# Mutating a nanobody against a Tenacibaculum TetR regulator

The target was a TetR-family regulatory protein from Tenacibaculum, possibly a single domain of it.

Target sequence: MTDKQQRILEVALQLFAKEGYNSVTTAKIAKEACVSEGLIFKHFKNKEGLLEAIKQLLKEKLDKIGEELLLIKDPKLILKRAIEIIFEIDKEDYDCWKLQYQLKMDPNFNAFENKKPFIHLLTGVFEKLGYEDPSQEAFLFYYINDTTFLQLLEGNISDKEGYKQFLFKKYKLI

Starting nanobody, numbered sequentially along the chain: QVQLVESGGGLVQPGRSLRLSCAASGYDFTYLLMAWYRQAPGKQRELVASITYYGSTDYADSVKGRFTISRDNGKNTVYLQMNSLKPEDTAVYYCNVDILDYWGQGTQVTVSS

Folding the sequences together gives this model.
């Protein structure tokens, strides 16, 4: 990817996250990135092509997390690591993750299907741990984790370490 | 009922190839780590190859460049292509689903002239 392609993607991501996808034009992106609109069309074809490039970056981030968890053999360590990861996300990535939530909530986009591998892994984890309803426990854990991450992104968790330790205790990970 | 069924083992001469298959049923293993292990007589079971849903693979040093793991998620099946076989590859080969600790019955591979 060229320096100009990377610049266009960064500007597009920031504008989409701050102003919403539907309100941002390729003309505005070109202006902010200090490139011609023609260069955006050359590399990405249209605004939808920019969004697909950003979706691919999000997918790559999610896939790395999923692969890390899949390589852990101890079921309790999988749960502990899944909790730890949401508290470790760099603030420089927050706009990217906030955009993911916007896309997920907008019926005009294809739902970004990213939870199915995680739910299947968690179902296996809760089955190995002997829970009575492993599938429902997997969904509950996913929703707790997903909602906690959203609250972290929004700055609504004042005692991050305390809440992380609470989650560890709740699932008997310490 | 969860079942893992290995096939494709046999007797072959050194330098030849075999392809092992592991057909899984009773659970959807698409999103889980699948692995091949082997156990030679008198030795401990060792990891041969693994593959994640995301396509990442890992191999024992002794088989790198000769063995290839792959999966067909539509058939719930994992494969091990074994090229340039050596006598030291002689073992029972087992299919495994890592987090659930399910194992097949194994398939014998014998490499001998």
């Amino acid at each position: 990817m060229t320096d100009k392609q990377q610049r266009i993607l960064e500007v597009a991501l920031q504008l989409f996250a701050k102003e919403g996808y539907n309100s941002v034009t390729t003309a505005k992106i070109a202006k902010e990135a200090c490139v011609s609109e023609g260069l955006i069309f050359k590399h990405f074809k249209n605004k939808e092509g920019l969004l697909e490039a950003i979706k691919q970056l999000l997918k790559e981030k999610l896939d790395k997390i999923g692969e890390e968890l899949l390589l852990i053999k101890d079921p309790k360590l999988i749960l502990k690591r899944a909790i730890e990861i949401i508290f470790e996300i760099d603030k420089e990535d927050y706009d990217c993750w906030k955009l993911q939530y916007q896309l997920k909530m907008d019926p005009n986009f294809n739902a970004f299907e990213n939870k199915k591998p995680f739910i299947h892994l968690l179902t296996g984890v809760f089955e190995k741990l002997g829970y009575e309803d492993p599938s429902q426990e997997a969904f509950l854990f996913y929703y707790i984790n997903d909602t906690t991450f959203l609250q972290l992104l929004e700055g609504n968790i004042s005692d991050k370490e305390g809440y992380k330790q609470f989650l560890f205790k709740k699932y008997k990970l310490i | 009922q969860v079942q893992l069924v290995e096939s494709g083992g046999g007797l072959v001469q050194p330098g030849r190839s075999l392809r092992l298959s592991c057909a899984a049923s009773g659970y959807d293993f698409t999103y889980l780590l699948m692995a091949w292990y082997r156990q030679a007589p008198g030795k401990q079971r060792e990891l041969v190859a693994s593959i994640t849903y995301y396509g990442s693979t890992d191999y024992a040093d002794s088989v790198k460049g000769r063995f290839t793991i792959s999966r067909d998620n539509g058939k719930n099946t994992v494969y091990l292509q074994m090229n340039s076989l050596k006598p030291e590859d002689t073992a029972v080969y087992y299919c495994n689903v890592d987090i659930l600790d399910y194992w097949g019955q194994g398939t014998q591979v014998t490499v001998s002239s």

All structures and effects described here were computed rather than measured, and real binding may differ.

## 1. Tyr31→Trp

Tyr31, in the nanobody's CDR1 loop, lay against the target's Lys116, Pro117 and His120. Replacing it with tryptophan was predicted to destabilize the complex. No reliable binding geometry emerged, perhaps because the larger indole fitted this helical surface poorly.

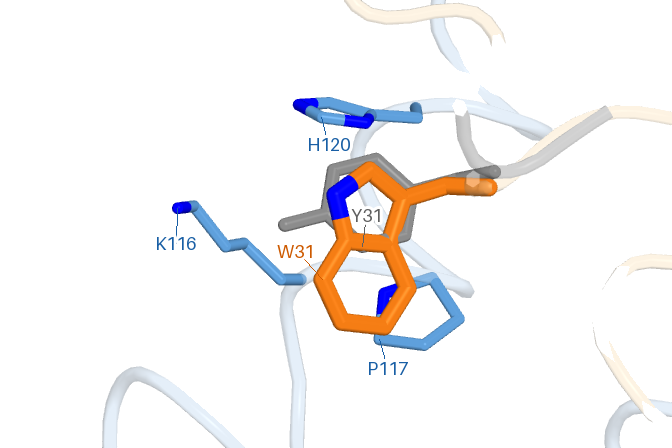
Tyr31→Trp beside target Lys116, Pro117 and His120, with the old side chain gray, the new one orange and target residues blue. Here and below, any dashes link polar atoms that lie close in one sampled model; the text goes by what most predictions agree on, which may be fewer bonds.

## 2. Thr52→Tyr

Thr52 in CDR2 rested on the target's Glu67. With tyrosine there, the design scored below the running best, still the starting sequence. Its placement was uncertain, and a bulky ring may have crowded a site suited to a short side chain.

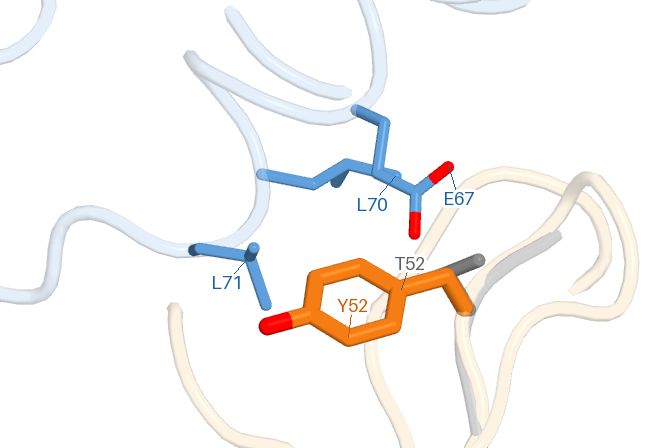
Thr52→Tyr, overlaid on the earlier pose, near target Glu67, Leu70 and Leu71.

## 3. Tyr31→Phe

This mutation removed only the hydroxyl from the ring that met target Lys116, Pro117 and His120. The variant scored below the running best and could not be placed with confidence. Aromatic character alone was apparently insufficient in this design.

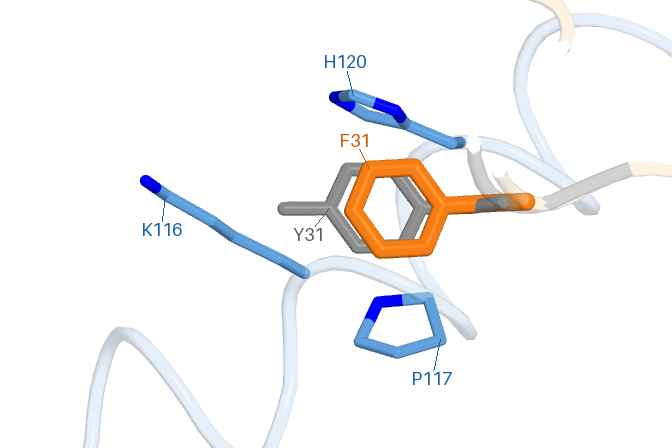
Tyr31→Phe with target Lys116, Pro117 and His120.

## 4. Tyr31→Gln/Tyr54→Phe

Tyr31 faced the target's Lys116, Pro117 and His120, while Tyr54 in CDR2 lay across its Asp63, Gly66, Glu67 and Leu70. Together the mutations were predicted to destabilize the complex. No dependable pose remained to show whether the lost ring at 31 or the lost hydroxyl at 54 mattered more.

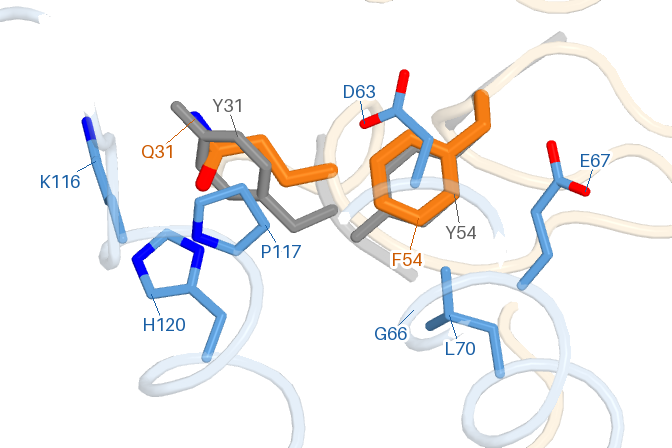
Tyr31→Gln/Tyr54→Phe with target Asp63, Gly66, Glu67, Leu70, Lys116, Pro117 and His120.

## 5. Leu32→Ile

Leu32 in CDR1 only grazed the target's Leu70, His120 and Leu121. Its isomer scored below the running best, with an unresolved binding mode. Branching closer to the backbone may have disturbed the loop, since little direct contact was at stake.

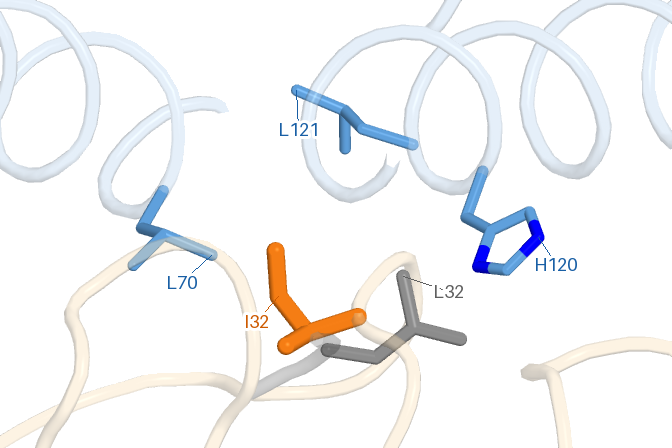
Leu32→Ile near target Leu70, His120 and Leu121.

## 6. Thr30→Leu

Thr30 in CDR1 had no persistent contact with the target. Leucine was predicted to stabilize the complex, and this variant became the running best. The new side chain made no lasting contact either, so the interface offered no direct explanation.

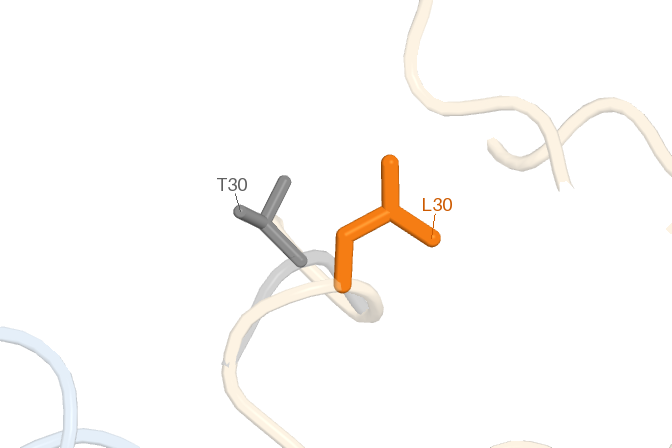
Thr30→Leu, with no target residue close enough to draw.

## 7. Thr52→Asn/Ser56→Asp

In the running best, both CDR2 hydroxyls formed hydrogen bonds with the target's Glu67. The double mutant scored far below it and had no trustworthy pose. Aspartate probably put a repulsive charge where the glutamate had found a donor, although the asparagine may also have contributed.

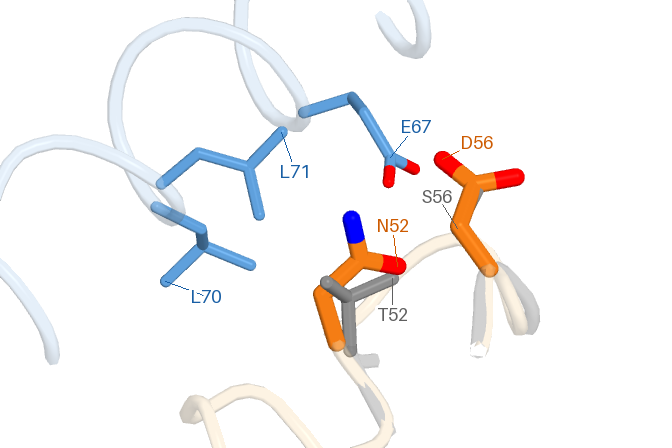
Thr52→Asn/Ser56→Asp, overlaid on the earlier pose, near target Glu67, Leu70 and Leu71.

## 8. Tyr54→Phe/Ile99→Leu

Tyr54 covered the target's Asp63, Gly66, Glu67 and Leu70, and Ile99 in CDR3 touched its Pro75 and Ile78. The pair was predicted to destabilize the complex strongly. Both mutations were chemically conservative, yet the nanobody no longer docked convincingly, and their effects could not be separated.

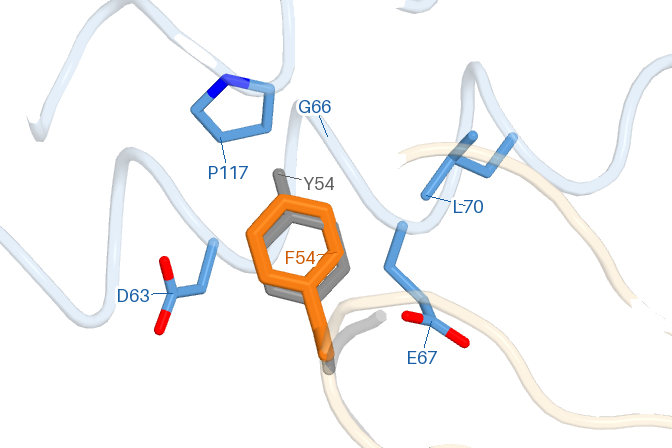
Tyr54→Phe with target Asp63, Gly66, Glu67, Leu70 and Pro117.

## 9. Thr57→Ile/Leu100→Pro

Thr57 in CDR2 made no consistent target contact, whereas Leu100 in CDR3 sat on the target's Gly124. This combination scored above the running best and replaced it, retaining Leu30.

Ile57 stayed off the interface, while Pro100 met both Gly124 and Glu127. Elsewhere, nanobody Ser56 gained packing against target Glu67, and nanobody Asp98 stopped packing against target Lys73. Proline may have steadied CDR3 by restricting its backbone, but neither mutation was tested alone.

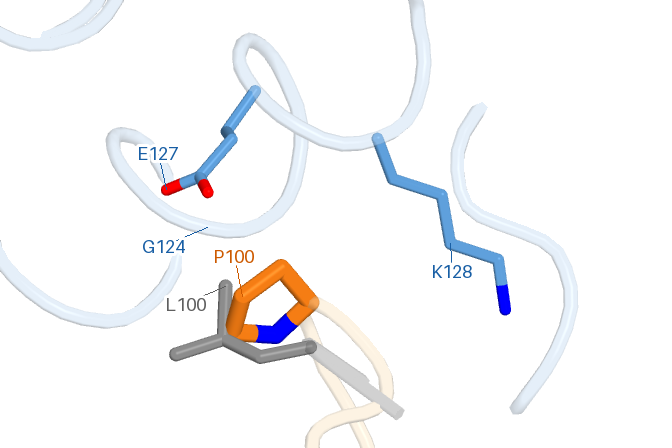
Leu100→Pro beside target Gly124, Glu127 and Lys128.

## 10. Leu33→Met/Tyr54→Ile

Leu33 in CDR1 brushed the target's Leu70 and Leu71, and Tyr54 spanned its Asp63, Gly66, Glu67 and Leu70. A large destabilization was predicted, with no clear binding arrangement. Isoleucine plausibly lacked the flat face needed to lie over a helical glycine, though the methionine could have shared responsibility.

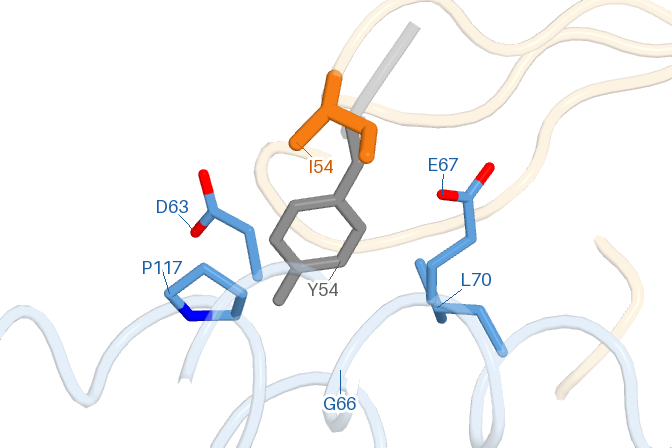
Tyr54→Ile, overlaid on the earlier pose, near target Asp63, Gly66, Glu67, Leu70 and Pro117.

## 11. Tyr54→Arg/Ile99→Thr

Tyr54 occupied the same patch around target Gly66, while Ile99 now nestled among target Ile78, Leu121, Gly124 and Val125. The variant scored far below the running best and lacked a settled pose. Arginine offered a charge complementary to target Asp63 and Glu67, but this may not have offset losing the ring and putting polar threonine in a nonpolar site.

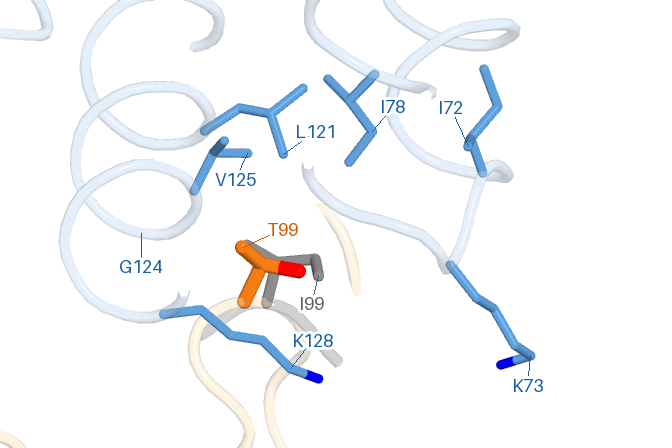
Ile99→Thr, overlaid on the earlier pose, near target Ile78, Leu121, Gly124 and Val125.

## 12. Ile99→Tyr

Here only Ile99 changed, at its site between target Ile78, Leu121, Gly124 and Val125. Tyrosine was predicted to destabilize the complex. It kept Ile78, Leu121 and Gly124 but exchanged Val125 for Lys128, and nanobody Ser56 lost its packing on target Glu67. The site seemed to accommodate an aliphatic side chain better than a long, rigid ring.

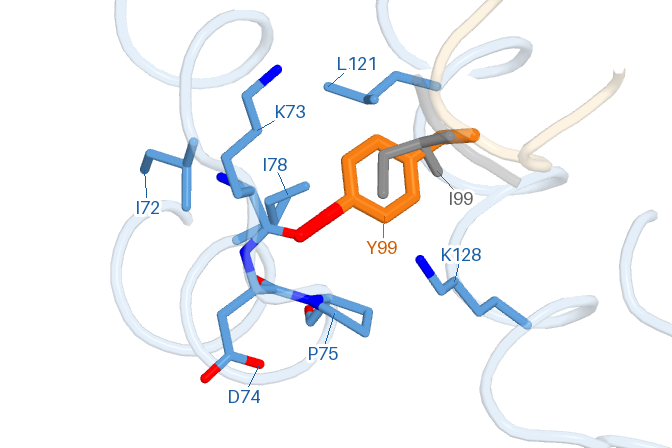
Ile99→Tyr among target Pro75, Ile78, Leu121 and Lys128.

## 13. Pro100→Asp

Pro100 lay against the target's Gly124 and Glu127. Aspartate scored far below the running best, leaving the binding mode in doubt. Likely causes were repulsion from Glu127 and the loss of proline's backbone constraint.

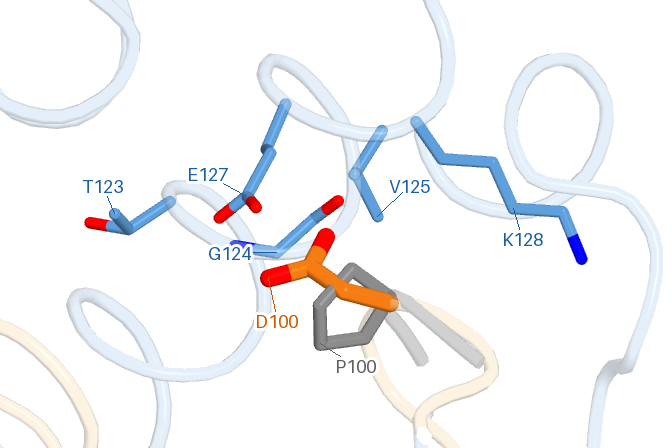
Pro100→Asp, overlaid on the earlier pose, near target Gly124, Glu127 and Lys128.

## 14. Tyr31→Ser/Ile99→Met

Tyr31 contacted target Lys116, Pro117 and His120, and Ile99 contacted target Ile78, Leu121, Gly124 and Val125. The resulting design scored below the running best.

Ser31 had no stable partner, although nanobody Leu30 reached target Lys116 and Leu32 settled on target Leu70 and Pro117. Met99 traded Leu121 for Lys128. The nanobody also lost Asp98's salt bridge to Lys73, Ser56's packing on Glu67 and Pro100's on Gly124. The gains in CDR1 apparently did not cover these losses.

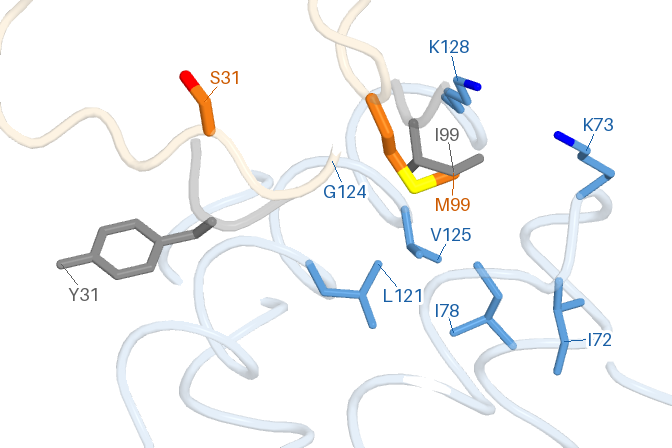
The Ile99→Met site of Tyr31→Ser/Ile99→Met, with target Ile78, Leu121, Gly124, Val125 and Lys128.

## 15. Tyr54→Phe/Pro100→Leu

Tyr54 rested on target Asp63, Gly66, Glu67 and Leu70, and Pro100 on target Gly124 and Glu127. These mutations were predicted to destabilize the complex markedly.

Phe54 nevertheless kept the tyrosine's partners and added Pro117. Nanobody Thr52 gained packing and a hydrogen bond with target Glu67, and Asp98 packed against target Lys73, while Leu100 touched only Gly124. These contacts did not explain so large a drop, which may have reflected the missing hydroxyl, a looser CDR3, or both.

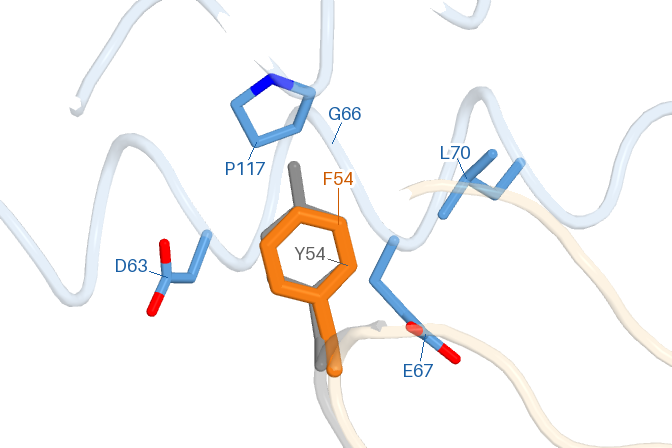
Tyr54→Phe with target Asp63, Gly66, Glu67, Leu70 and Pro117.

## 16. Tyr27→Arg/Ile99→Leu

Tyr27 in CDR1 only skimmed the target's His120 and Gly124, while Ile99 sat among its Ile78, Leu121, Gly124 and Val125. The pair was predicted to stabilize the complex and became the running best.

Arg27 formed a salt bridge with target Glu127, and Leu99 exchanged Leu121 for Lys128. CDR1 rearranged its contacts: Phe29 met target His120 and Thr123, Leu30 met Pro117, and Tyr31 left Lys116, Pro117 and His120. The charge pair was a plausible source of the gain, but neither mutation was isolated. Leu99 had also appeared in the unfavorable pair of round 8, so its value remained uncertain.

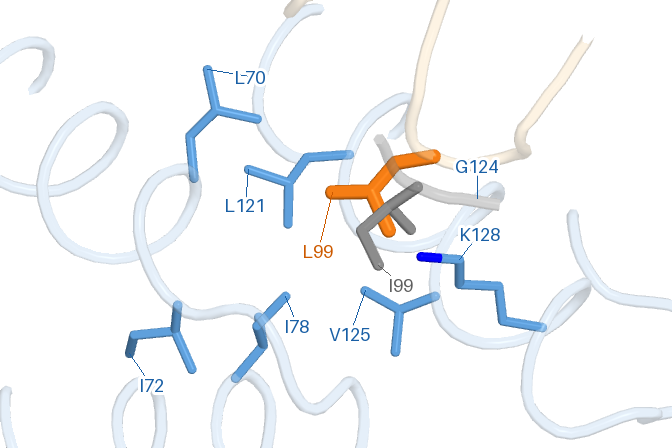
Ile99→Leu among target Ile78, Leu121, Gly124, Val125 and Lys128.

## The final design and what the target wants

The best design overall carried Tyr27→Arg/Thr30→Leu/Thr57→Ile/Ile99→Leu/Leu100→Pro. It scored far above the start, with moderate confidence in its predicted interface.

Final nanobody: QVQLVESGGGLVQPGRSLRLSCAASGRDFLYLLMAWYRQAPGKQRELVASITYYGSIDYADSVKGRFTISRDNGKNTVYLQMNSLKPEDTAVYYCNVDLPDYWGQGTQVTVSS

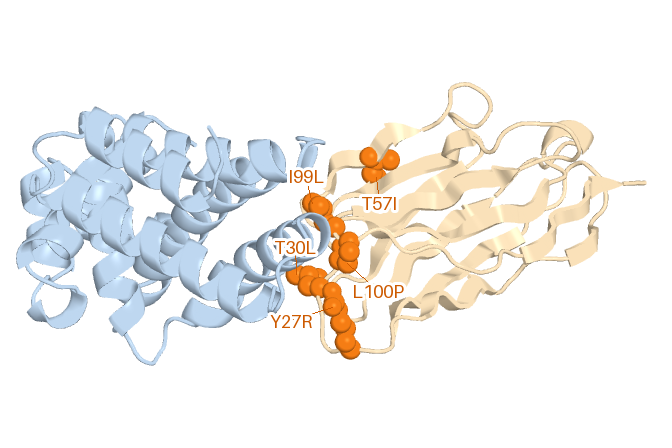
The final complex, with the target pale blue, the nanobody pale orange and the mutated side chains as orange spheres.

On the target helix bearing Asp63, Gly66, Glu67 and Leu70, the predictions favored a tyrosine at nanobody position 54 and small hydroxyl side chains at 52 and 56, with Ser56 hydrogen-bonding to Glu67. Every variant that replaced Tyr54 scored lower, although each carried a second mutation.

Across target Leu70, Pro117, His120, Leu121 and Thr123, the favored nanobody surface was largely hydrophobic, built from Phe29, Leu30, Leu32, Leu33 and Tyr53. Leu30 also made a backbone hydrogen bond to His120. Replacing Tyr31 never helped, even though it ended up without its original contacts.

Near target Ile78, Gly124 and Val125, the predictions favored leucine or isoleucine at nanobody position 99, followed by proline at 100. Complementary charges bordered this patch, with nanobody Arg27 pairing with target Glu127 and Asp98 with Lys128. They argued against tyrosine at 52 or 99, isoleucine at 32, and acidic side chains facing the target's Glu67 or Glu127.